The target is a DUF551 domain-containing protein from Escherichia: MINRTKLEHILEYARQQRRFGQHCKIPPGDMVEIVEIAMRKAGNSPVTPDSWISCSERMPAQDDWILIYSKHGEYMAGQVQGEYVELSDGTLSWLGNALYWMPLPEPPQEVNRG

The starting binder is an antibody Fv: VH: QVQLQESGPGLVKPSETLSLTCTVSGFSDGPAFVHWVRQAPGKGLEWLGVIDTGGDAKYNTPFTSRLTISVDTSKNQFSLKLSSVTAADTAVYYCARLRSRFVFHWGQGTLVTVSS VL: EIVLTQSPDFQSVTPKEKVTITCRASQSVYKHLHWYQQKPDQSPKLLIKHASELLSGIPSRFSGSGSGTDFTLTINSLEAEDAATYYCQQLRSLPTTFGQGTKLEIK

Predicted structure:
């Protein structure tokens, strides 16, 4: 994993090479990681959501708790139950209306009472 | 409490279209699903199809060519039309509303007899 | 289509006895199986949802168990008012399907 110190060293090396019209020799693994970081920061491919999963690629499993983005433009959170998603208020929605989903994060750690 | 009432002709001639309306009342008018289920005399329950309040309908395979389910959201009315009926379509027809918590609210049912 | 097969089709039962009704699915329905009671000239009444969740207002002598393909409805200490036809329903996938029914009568 490239840390900030290593990025600073690579930047300084690259500036020197540019100043003298020289090629940069950077290991392929570092170059891939740098480009991936740059792509995330450019806003063209922000690092979101490896967590959004297309329903056309993979459907959630039964009983999963998920967040959904629907074909009607709505965000909904609930539990998969058959062909429905049961929302927190108990209201049902078609699972088949989901375009994308992601797992819900683990619940916050419960405060011990004793 | 949500209430459902099926209505329509009790007698339909063979080859004609069976037409029923389910009127939903009870002031819980959010998004919901209305299922249609029938029961031939002395027989079990047979699911026909479902429609949501947005009008997206899904049908049981044997009925896809003869069955239309629709909704009029301004009247909270759901309709069933079954074309080309035969005596085998004689049954009590139920509508059943599903909104939340997997609890169906069933209508009282209406008997439709298909006879000359 | 998921076929549900109930057993038995019919049972004559002495009051106060334990009754067991089974429902077998042709493929897994996970826990998405529901049990209904239907008395003559009445709509079906939901007793148990998701295999084992007893609905409010249903007597505690009713219980359900199972997951996957094999499910059981149990009535402990049968009462005369329990004479009815019982149906299982899977709501795992469309078309939703019902078992053929189990008719209970009192001896």
């Amino acid at each position: 994993m490239i840390n900030r110190t290593k990025l600073e060293h690579i930047l300084e090396y690259a500036r020197q090479q540019r100043r003298f019209g020289q090629h940069c020799k950077i290991p392929p693994g570092d170059m891939v990681e740098i480009v991936e970081i740059a792509m995330r920061k450019a806003g063209n491919s922000p690092v979101t959501p490896d967590s959004w999963i297309s329903c056309s690629e993979r459907m959630p499993a039964q009983d999963d708790w998920i967040l959904i983005y629907s074909k009607h433009g709505e965000y909904m959170a609930g539990q998969v139950q058959g062909e429905y998603v049961e929302l927190s208020d108990g209201t049902l929605s078609w699972l088949g209306n989901a375009l994308y989903w992601m797992p819900l994060p683990e619940p916050p750690q419960e405060v011990n009472r004793g | 409490q949500v209430q459902l009432q099926e209505s329509g002709p009790g007698l339909v001639k063979p080859s004609e279209t069976l037409s029923l309306t389910c009127t939903v009342s009870g002031f819980s008018d959010g998004p919901a699903f209305v299922h249609w289920v029938r029961q031939a005399p002395g027989k079990g329950l047979e699911w026909l199809g479902v429609i949501d309040t947005g009008g997206d309908a899904k049908y049981n395979t044997p009925f896809t060519s003869r069955l239309t389910i629709s909704v009029d959201t301004s009247k909270n009315q759901f309709s069933l039309k079954l074309s080309s009926v035969t005596a085998a379509d004689t049954a009590v027809y139920y509508c059943a509303r599903l909104r939340s918590r997997f609890v169906f609210h069933w209508g009282q049912g209406t008997l439709v007899t298909v006879s000359s | 289509e998921i076929v549900l097969t109930q057993s038995p089709d019919f049972q004559s039962v002495t009051p106060k006895e334990k009754v067991t009704i089974t429902c077998r699915a042709s493929q897994s329905v996970y826990k998405h199986l529901h049990w209904y009671q239907q008395k003559p000239d009445q709509s079906p009444k939901l007793l148990i949802k998701h295999a084992s969740e007893l609905l409010s207002g249903i007597p505690s002598r009713f219980s359900g168990s199972g997951s996957g393909t094999d499910f059981t409805l149990t009535i402990n200490s049968l009462e005369a008012e329990d004479a009815a036809t019982y149906y299982c329903q899977q709501l795992r996938s469309l078309p939703t399907t019902f078992g053929q029914g189990t008719k209970l009568e009192i001896k």

The site lies mostly on the target's strands and loops from Gln81 to Trp94, with Gln62 alongside. It mixes aromatic and nonpolar side chains (Tyr84, Leu92, Trp94) with acidic ones (Glu83, Glu86, Asp89). Binder residues carry H: for the heavy chain or L: for the light, target residues have no prefix, and numbering is sequential along each chain. Binding has not been measured, so every structure and outcome here is a computed prediction. Each step is compared with the current lead, initially the starting binder.

What follows from changing H:arginine 101 to lysine in CDR-H3? The substitution is predicted to be harmless but no better, so it is not kept. Lysine preserves the backbone-to-backbone hydrogen bond with Gly90, while losing arginine's packing there and its bond to the Asp89 backbone. L:His50 also loses its bond to Gln81. These contacts appear dispensable.

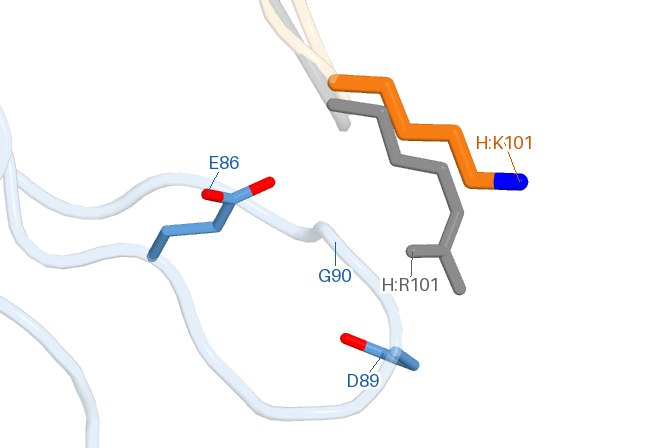
H:arginine 101 (gray) to lysine (orange), with target Glu86, Asp89 and Gly90 (blue). The close-ups each come from a single predicted structure, whose polar contacts are dashed; the text goes by what most predictions agree on, which may be fewer bonds.

How does H:serine 100 to arginine in CDR-H3 fare alongside L:histidine 32 to leucine in CDR-L1? The pair is computed to be favorable and becomes the current lead. Serine only rests against Gly90; arginine adds a salt bridge with Asp89 and hydrogen bonds to its backbone and to Thr91. Leucine stays against Gln81 but gives up histidine's bonds to Gln62 and Gly82, and other light-chain contacts with Gln62, Gln81 and Tyr84 disappear. Charge pairing may outweigh those losses, though this step cannot separate the substitutions.

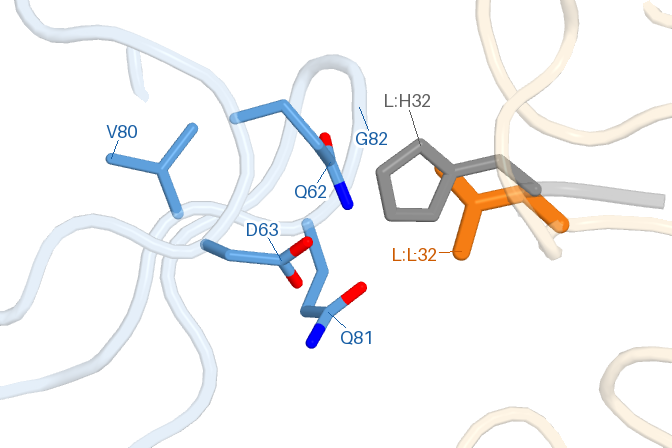
L:histidine 32 to leucine, with target Gln62, Gln81 and Gly82.

Does L:serine 93 to asparagine in CDR-L3 make a difference? Its computed effect is neutral, and serine stays. Both small polar side chains only graze Glu83.

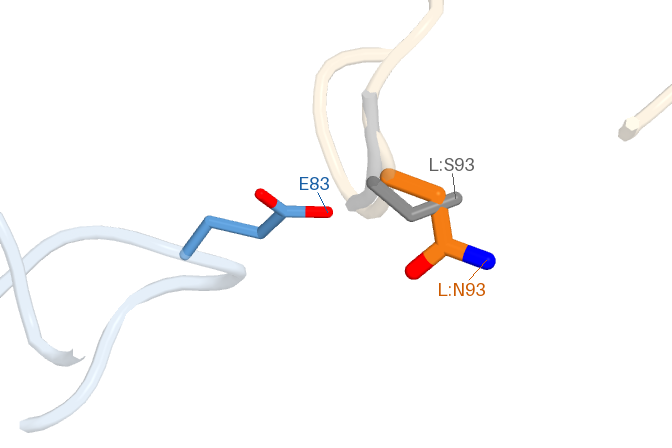
L:serine 93 to asparagine, beside target Glu83.

What about H:aspartate 52 to tyrosine in CDR-H2? This is predicted to be harmful and is dropped. Either residue makes only marginal contact with Trp94, so the ring gains no real packing. The contacts do not explain the decline.

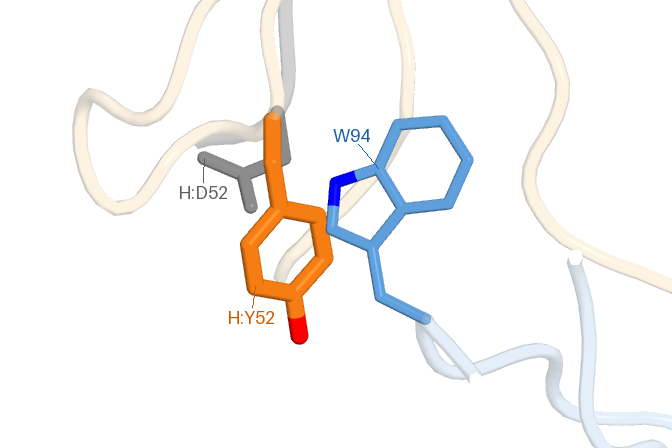
H:aspartate 52 to tyrosine, near target Trp94.

What does L:arginine 92 to tyrosine do in CDR-L3? It is predicted to be helpful and joins the current lead. Arginine's backbone hydrogen bond with Glu83 gives way to tyrosine packing against Gln62 and Gly82. Glycine leaves the backbone exposed, and a flat ring plausibly covers that surface better than a flexible, charged chain.

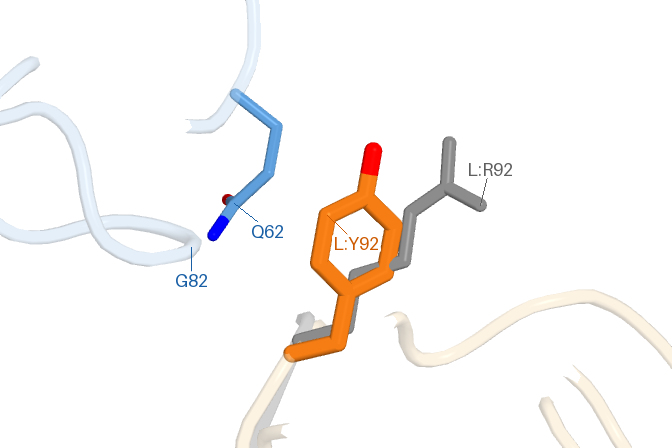
L:arginine 92 to tyrosine, with target Gln62 and Gly82.

How does the design respond to H:lysine 58 to tyrosine in CDR-H2? The substitution is computed to be unfavorable, so lysine remains. Both residues lie against Trp94, and H:Arg101 even gains a salt bridge with Glu86. Lysine's positive charge may suit the electron-rich tryptophan ring, but the contacts alone do not establish this.

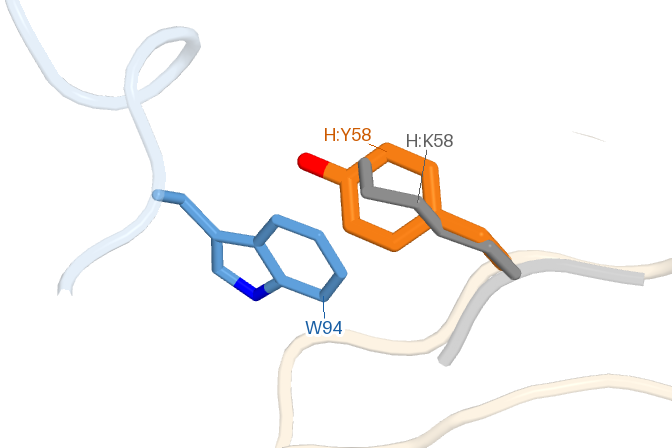
H:lysine 58 to tyrosine, beside target Trp94.

What if CDR-H3 takes both H:arginine 99 to valine and H:arginine 100 to glutamine? Together they are predicted to be harmless, leaving the current lead unchanged. Position H:99 hardly reaches Leu92 either way. Glutamine keeps the contact with Gly90 but loses the hydrogen bond to Thr91. Either both substitutions matter little or their effects cancel.

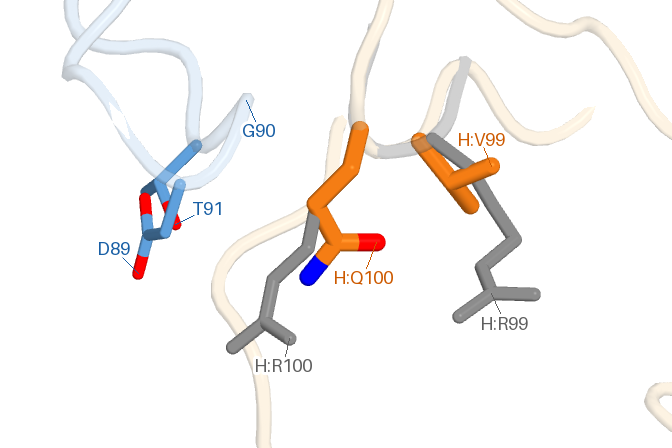
H:arginine 99 to valine and H:arginine 100 to glutamine, with target Asp89, Gly90 and Thr91.

What comes of L:tyrosine 30 to glutamine in CDR-L1 with L:tyrosine 92 to histidine in CDR-L3? The combination is computed to be unfavorable and is set aside. Glutamine still meets Gln62. Histidine keeps Gly82 and gains a backbone bond with Glu83, but loses Gln62; elsewhere, H:Asp52 loses a hydrogen bond to Trp94 while H:Arg99 gains one to Leu92. Reduced cover by the smaller ring at L:92 is a possible cause, though it is not isolated.

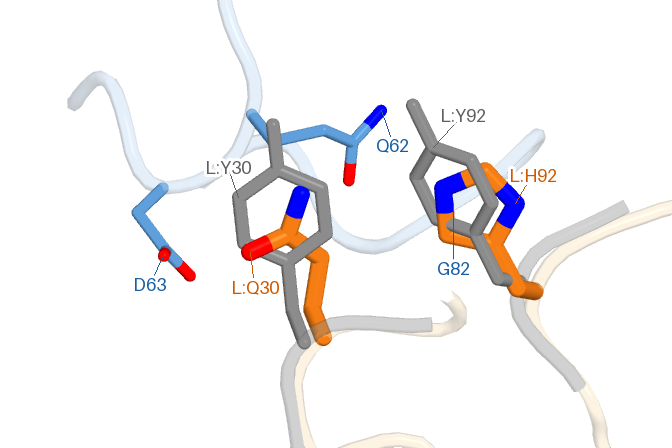
L:tyrosine 30 to glutamine and L:tyrosine 92 to histidine, with target Gln62, Asp63 and Gly82.

What is the effect of H:arginine 100 to serine alone? This return to the starting residue is predicted to be harmful, and arginine stays. Serine still touches Gly90 but lacks the bond to Thr91, and new backbone bonds to Leu92 and Asp89 from its neighbors do not compensate. This suggests that the long, charged side chain contributed to the earlier paired gain.

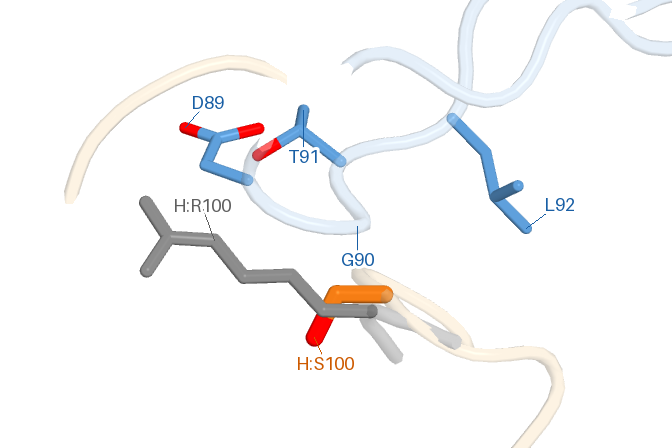
H:arginine 100 to serine, with target Asp89, Gly90, Thr91 and Leu92.

And H:arginine 99 to glycine, next door in CDR-H3? It is computed to be favorable and is carried forward. Neither residue does more than brush Leu92, but H:Arg101 gains a salt bridge with Glu86. The benefit is probably indirect: glycine permits backbone angles that arginine and valine resist, which may let the loop settle better.

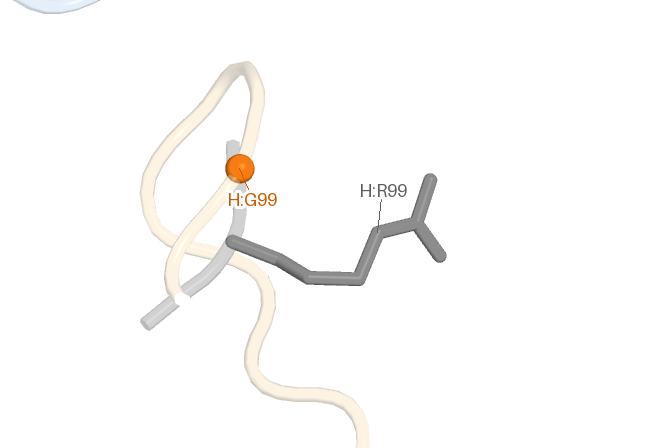
H:arginine 99 to glycine, with no target residue close enough to show.

How do H:phenylalanine 33 to asparagine in CDR-H1 and L:lysine 31 to serine in CDR-L1 fare together? They are predicted to be harmful, and neither is kept. Phenylalanine spans Tyr84, Leu92, Ser93 and Trp94. Asparagine hydrogen-bonds to Tyr84 and touches Trp94, as H:Asp52 now does, but no longer reaches Leu92 or Ser93. Since L:31 has no lasting target contact in either form, the lost ring is the likelier cause.

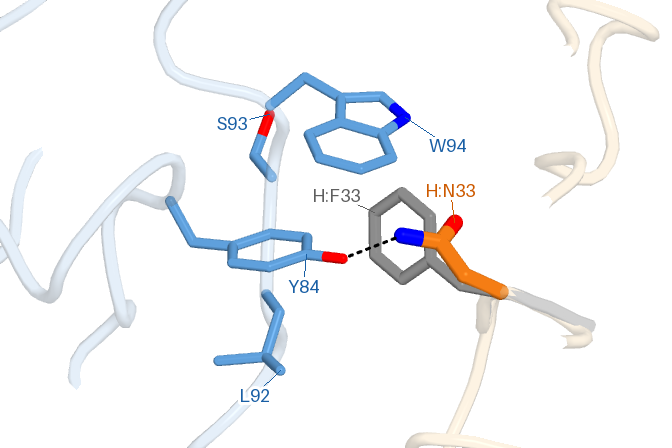
H:phenylalanine 33 to asparagine, with target Tyr84, Leu92, Ser93 and Trp94.

What happens with L:leucine 32 to tyrosine in CDR-L1 plus L:serine 93 to histidine in CDR-L3? The pair is computed to be unfavorable and is discarded. Tyrosine keeps Gln81, adds Gly82 and hydrogen-bonds to Gln62 and Asp63, while histidine bonds to Glu83. These added contacts do not explain the result, although polar groups must shed water to pair, so new bonds need not bring a net gain.

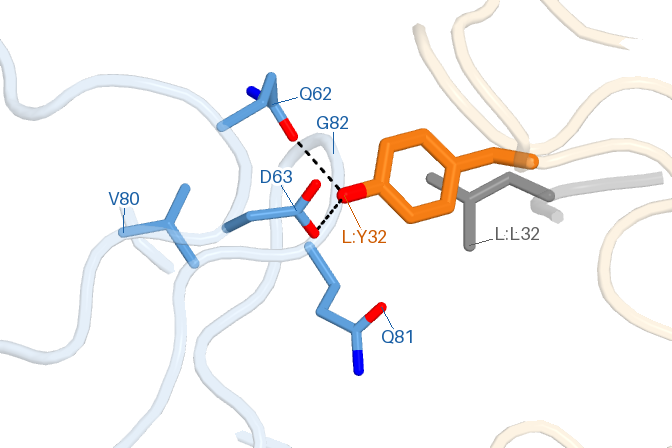
L:leucine 32 to tyrosine, with target Gln62, Asp63, Gln81 and Gly82.

Where does H:arginine 101 to histidine in CDR-H3 leave the design? It is predicted to be harmless, and the current lead stands. The Glu86 salt bridge goes, and a bond to the Asp89 backbone replaces one to Ser88. As with lysine, the backbone bond with Gly90 survives, suggesting that the loop's placement matters more than this salt bridge.

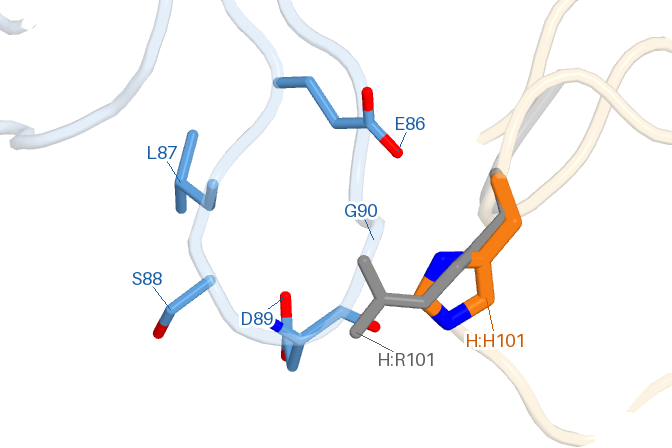
H:arginine 101 to histidine, with target Glu86, Ser88, Asp89 and Gly90.

What results from L:tyrosine 30 to serine in CDR-L1? The substitution is computed to be neutral and is not adopted. Serine still contacts Gln62, and L:Tyr92 gains a backbone bond with Glu83. A ring seems unnecessary at L:30, which points further toward L:92 as the source of the earlier paired loss.

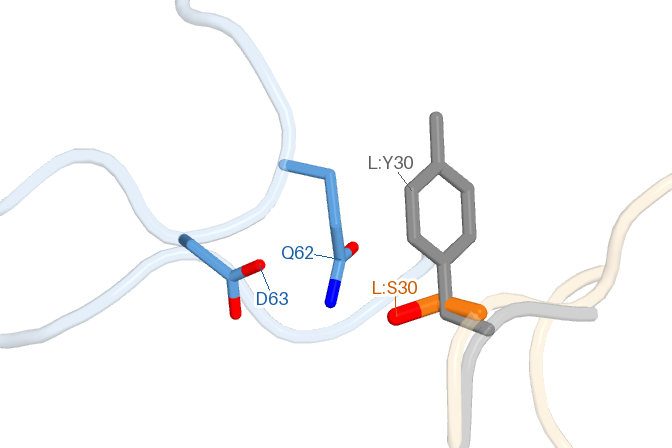
L:tyrosine 30 to serine, near target Gln62 and Asp63.

How about H:aspartate 56 to serine in CDR-H2 with L:leucine 94 to methionine in CDR-L3? These are predicted to be harmless, without displacing the current lead. Serine loses aspartate's faint contacts with Lys71, Trp94 and Asn97. Methionine preserves leucine's backbone bond to Glu83 and its packing against Glu83 and Trp94, and also reaches Tyr84. Either nonpolar chain appears to serve.

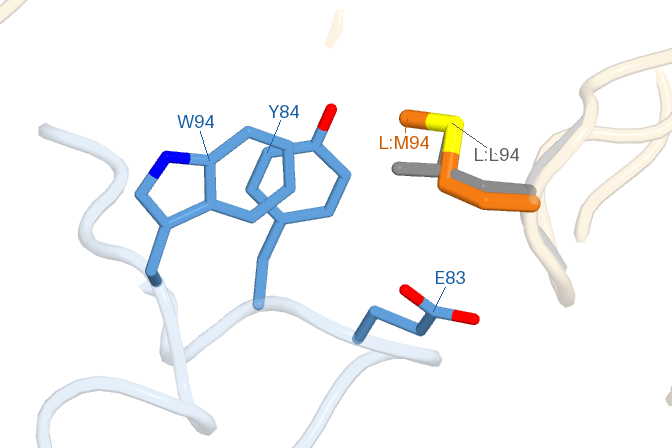
L:leucine 94 to methionine, with target Glu83, Tyr84 and Trp94.

What if H:lysine 58 to tyrosine accompanies H:arginine 101 to glutamine? This is computed to be unfavorable, so both are left out. Tyrosine now loses steady contact with Trp94. Glutamine retains only the backbone bond with Gly90, giving up Glu86, Ser88 and Asp89, although H:Arg100 picks up Asp89. Because the tyrosine was unfavorable alone, glutamine's share is uncertain.

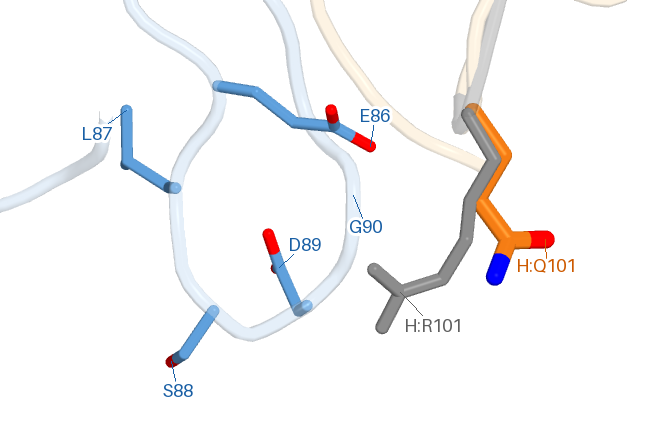
H:arginine 101 to glutamine, with target Glu86, Ser88, Asp89 and Gly90.

How does H:phenylalanine 33 to proline in CDR-H1 turn out? It is predicted to be harmful, and phenylalanine stays. Proline touches Tyr84 but loses Leu92, Ser93 and Trp94, while H:Arg100 again gains Asp89. As with asparagine, a smaller residue apparently cannot cover this broad patch.

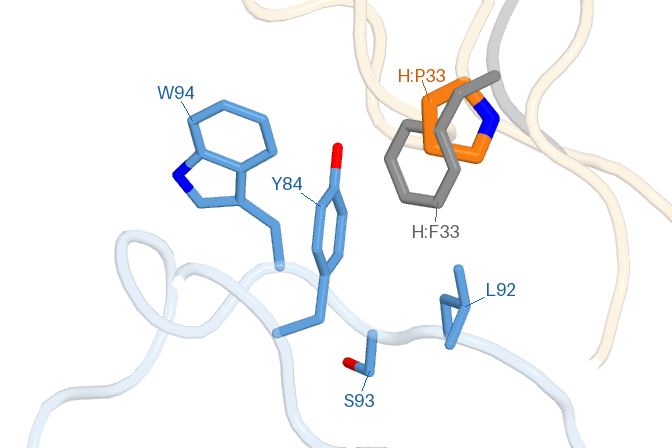
H:phenylalanine 33 to proline, with target Tyr84, Leu92, Ser93 and Trp94.

What does H:leucine 98 to tyrosine bring to CDR-H3? It is computed to be strongly unfavorable and is rejected. Both residues sit against Tyr84 and Leu92, but with tyrosine present, H:Phe102 loses Tyr84 and H:Arg101 loses its bond to Ser88. The bulkier ring probably crowds a snug space and shifts the loop.

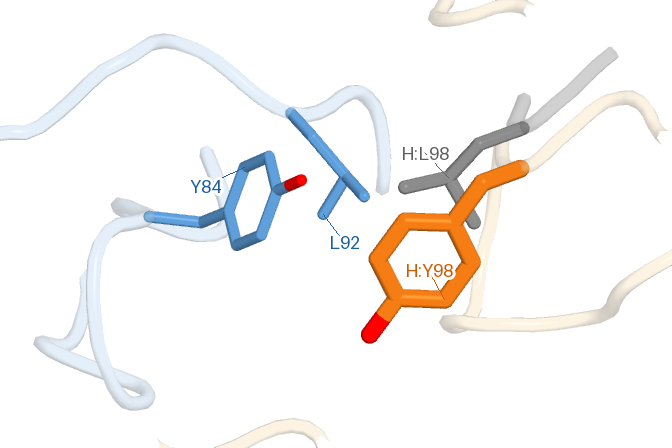
H:leucine 98 to tyrosine, with target Tyr84 and Leu92.

The best design combines H:arginine 99 to glycine, H:serine 100 to arginine, L:histidine 32 to leucine and L:arginine 92 to tyrosine. It is computed to be far more favorable than the start, with a confidently predicted interface.

Its sequence is: VH: QVQLQESGPGLVKPSETLSLTCTVSGFSDGPAFVHWVRQAPGKGLEWLGVIDTGGDAKYNTPFTSRLTISVDTSKNQFSLKLSSVTAADTAVYYCARLGRRFVFHWGQGTLVTVSS VL: EIVLTQSPDFQSVTPKEKVTITCRASQSVYKLLHWYQQKPDQSPKLLIKHASELLSGIPSRFSGSGSGTDFTLTINSLEAEDAATYYCQQLYSLPTTFGQGTKLEIK

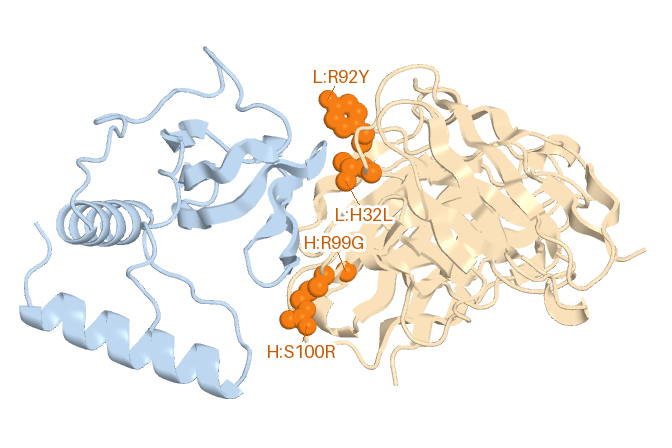
The whole complex, with the target pale blue, the binder pale orange and side chains that differ from the start as orange spheres.

Against this target, the predictions favor a closely fitted nonpolar center over Tyr84, Leu92 and Trp94, with an aromatic ring at H:33 and leucine at H:98. H:Phe102 and H:Val50, neither of them varied, complete that surface along with leucine or methionine at L:94. Around it, they favor lysine at H:58 against Trp94, tyrosine at L:92 over Gln62 and Gly82, and flexible glycine at H:99 followed by arginine near Asp89 to Thr91. Position H:101 bonds to Gly90 through its backbone and accepts arginine, lysine or histidine, while leucine at L:32 is supported only by paired substitutions. The predictions argue against shrinking H:33, placing tyrosine at H:52, H:58 or especially H:98, and assuming that extra hydrogen bonds make a better design.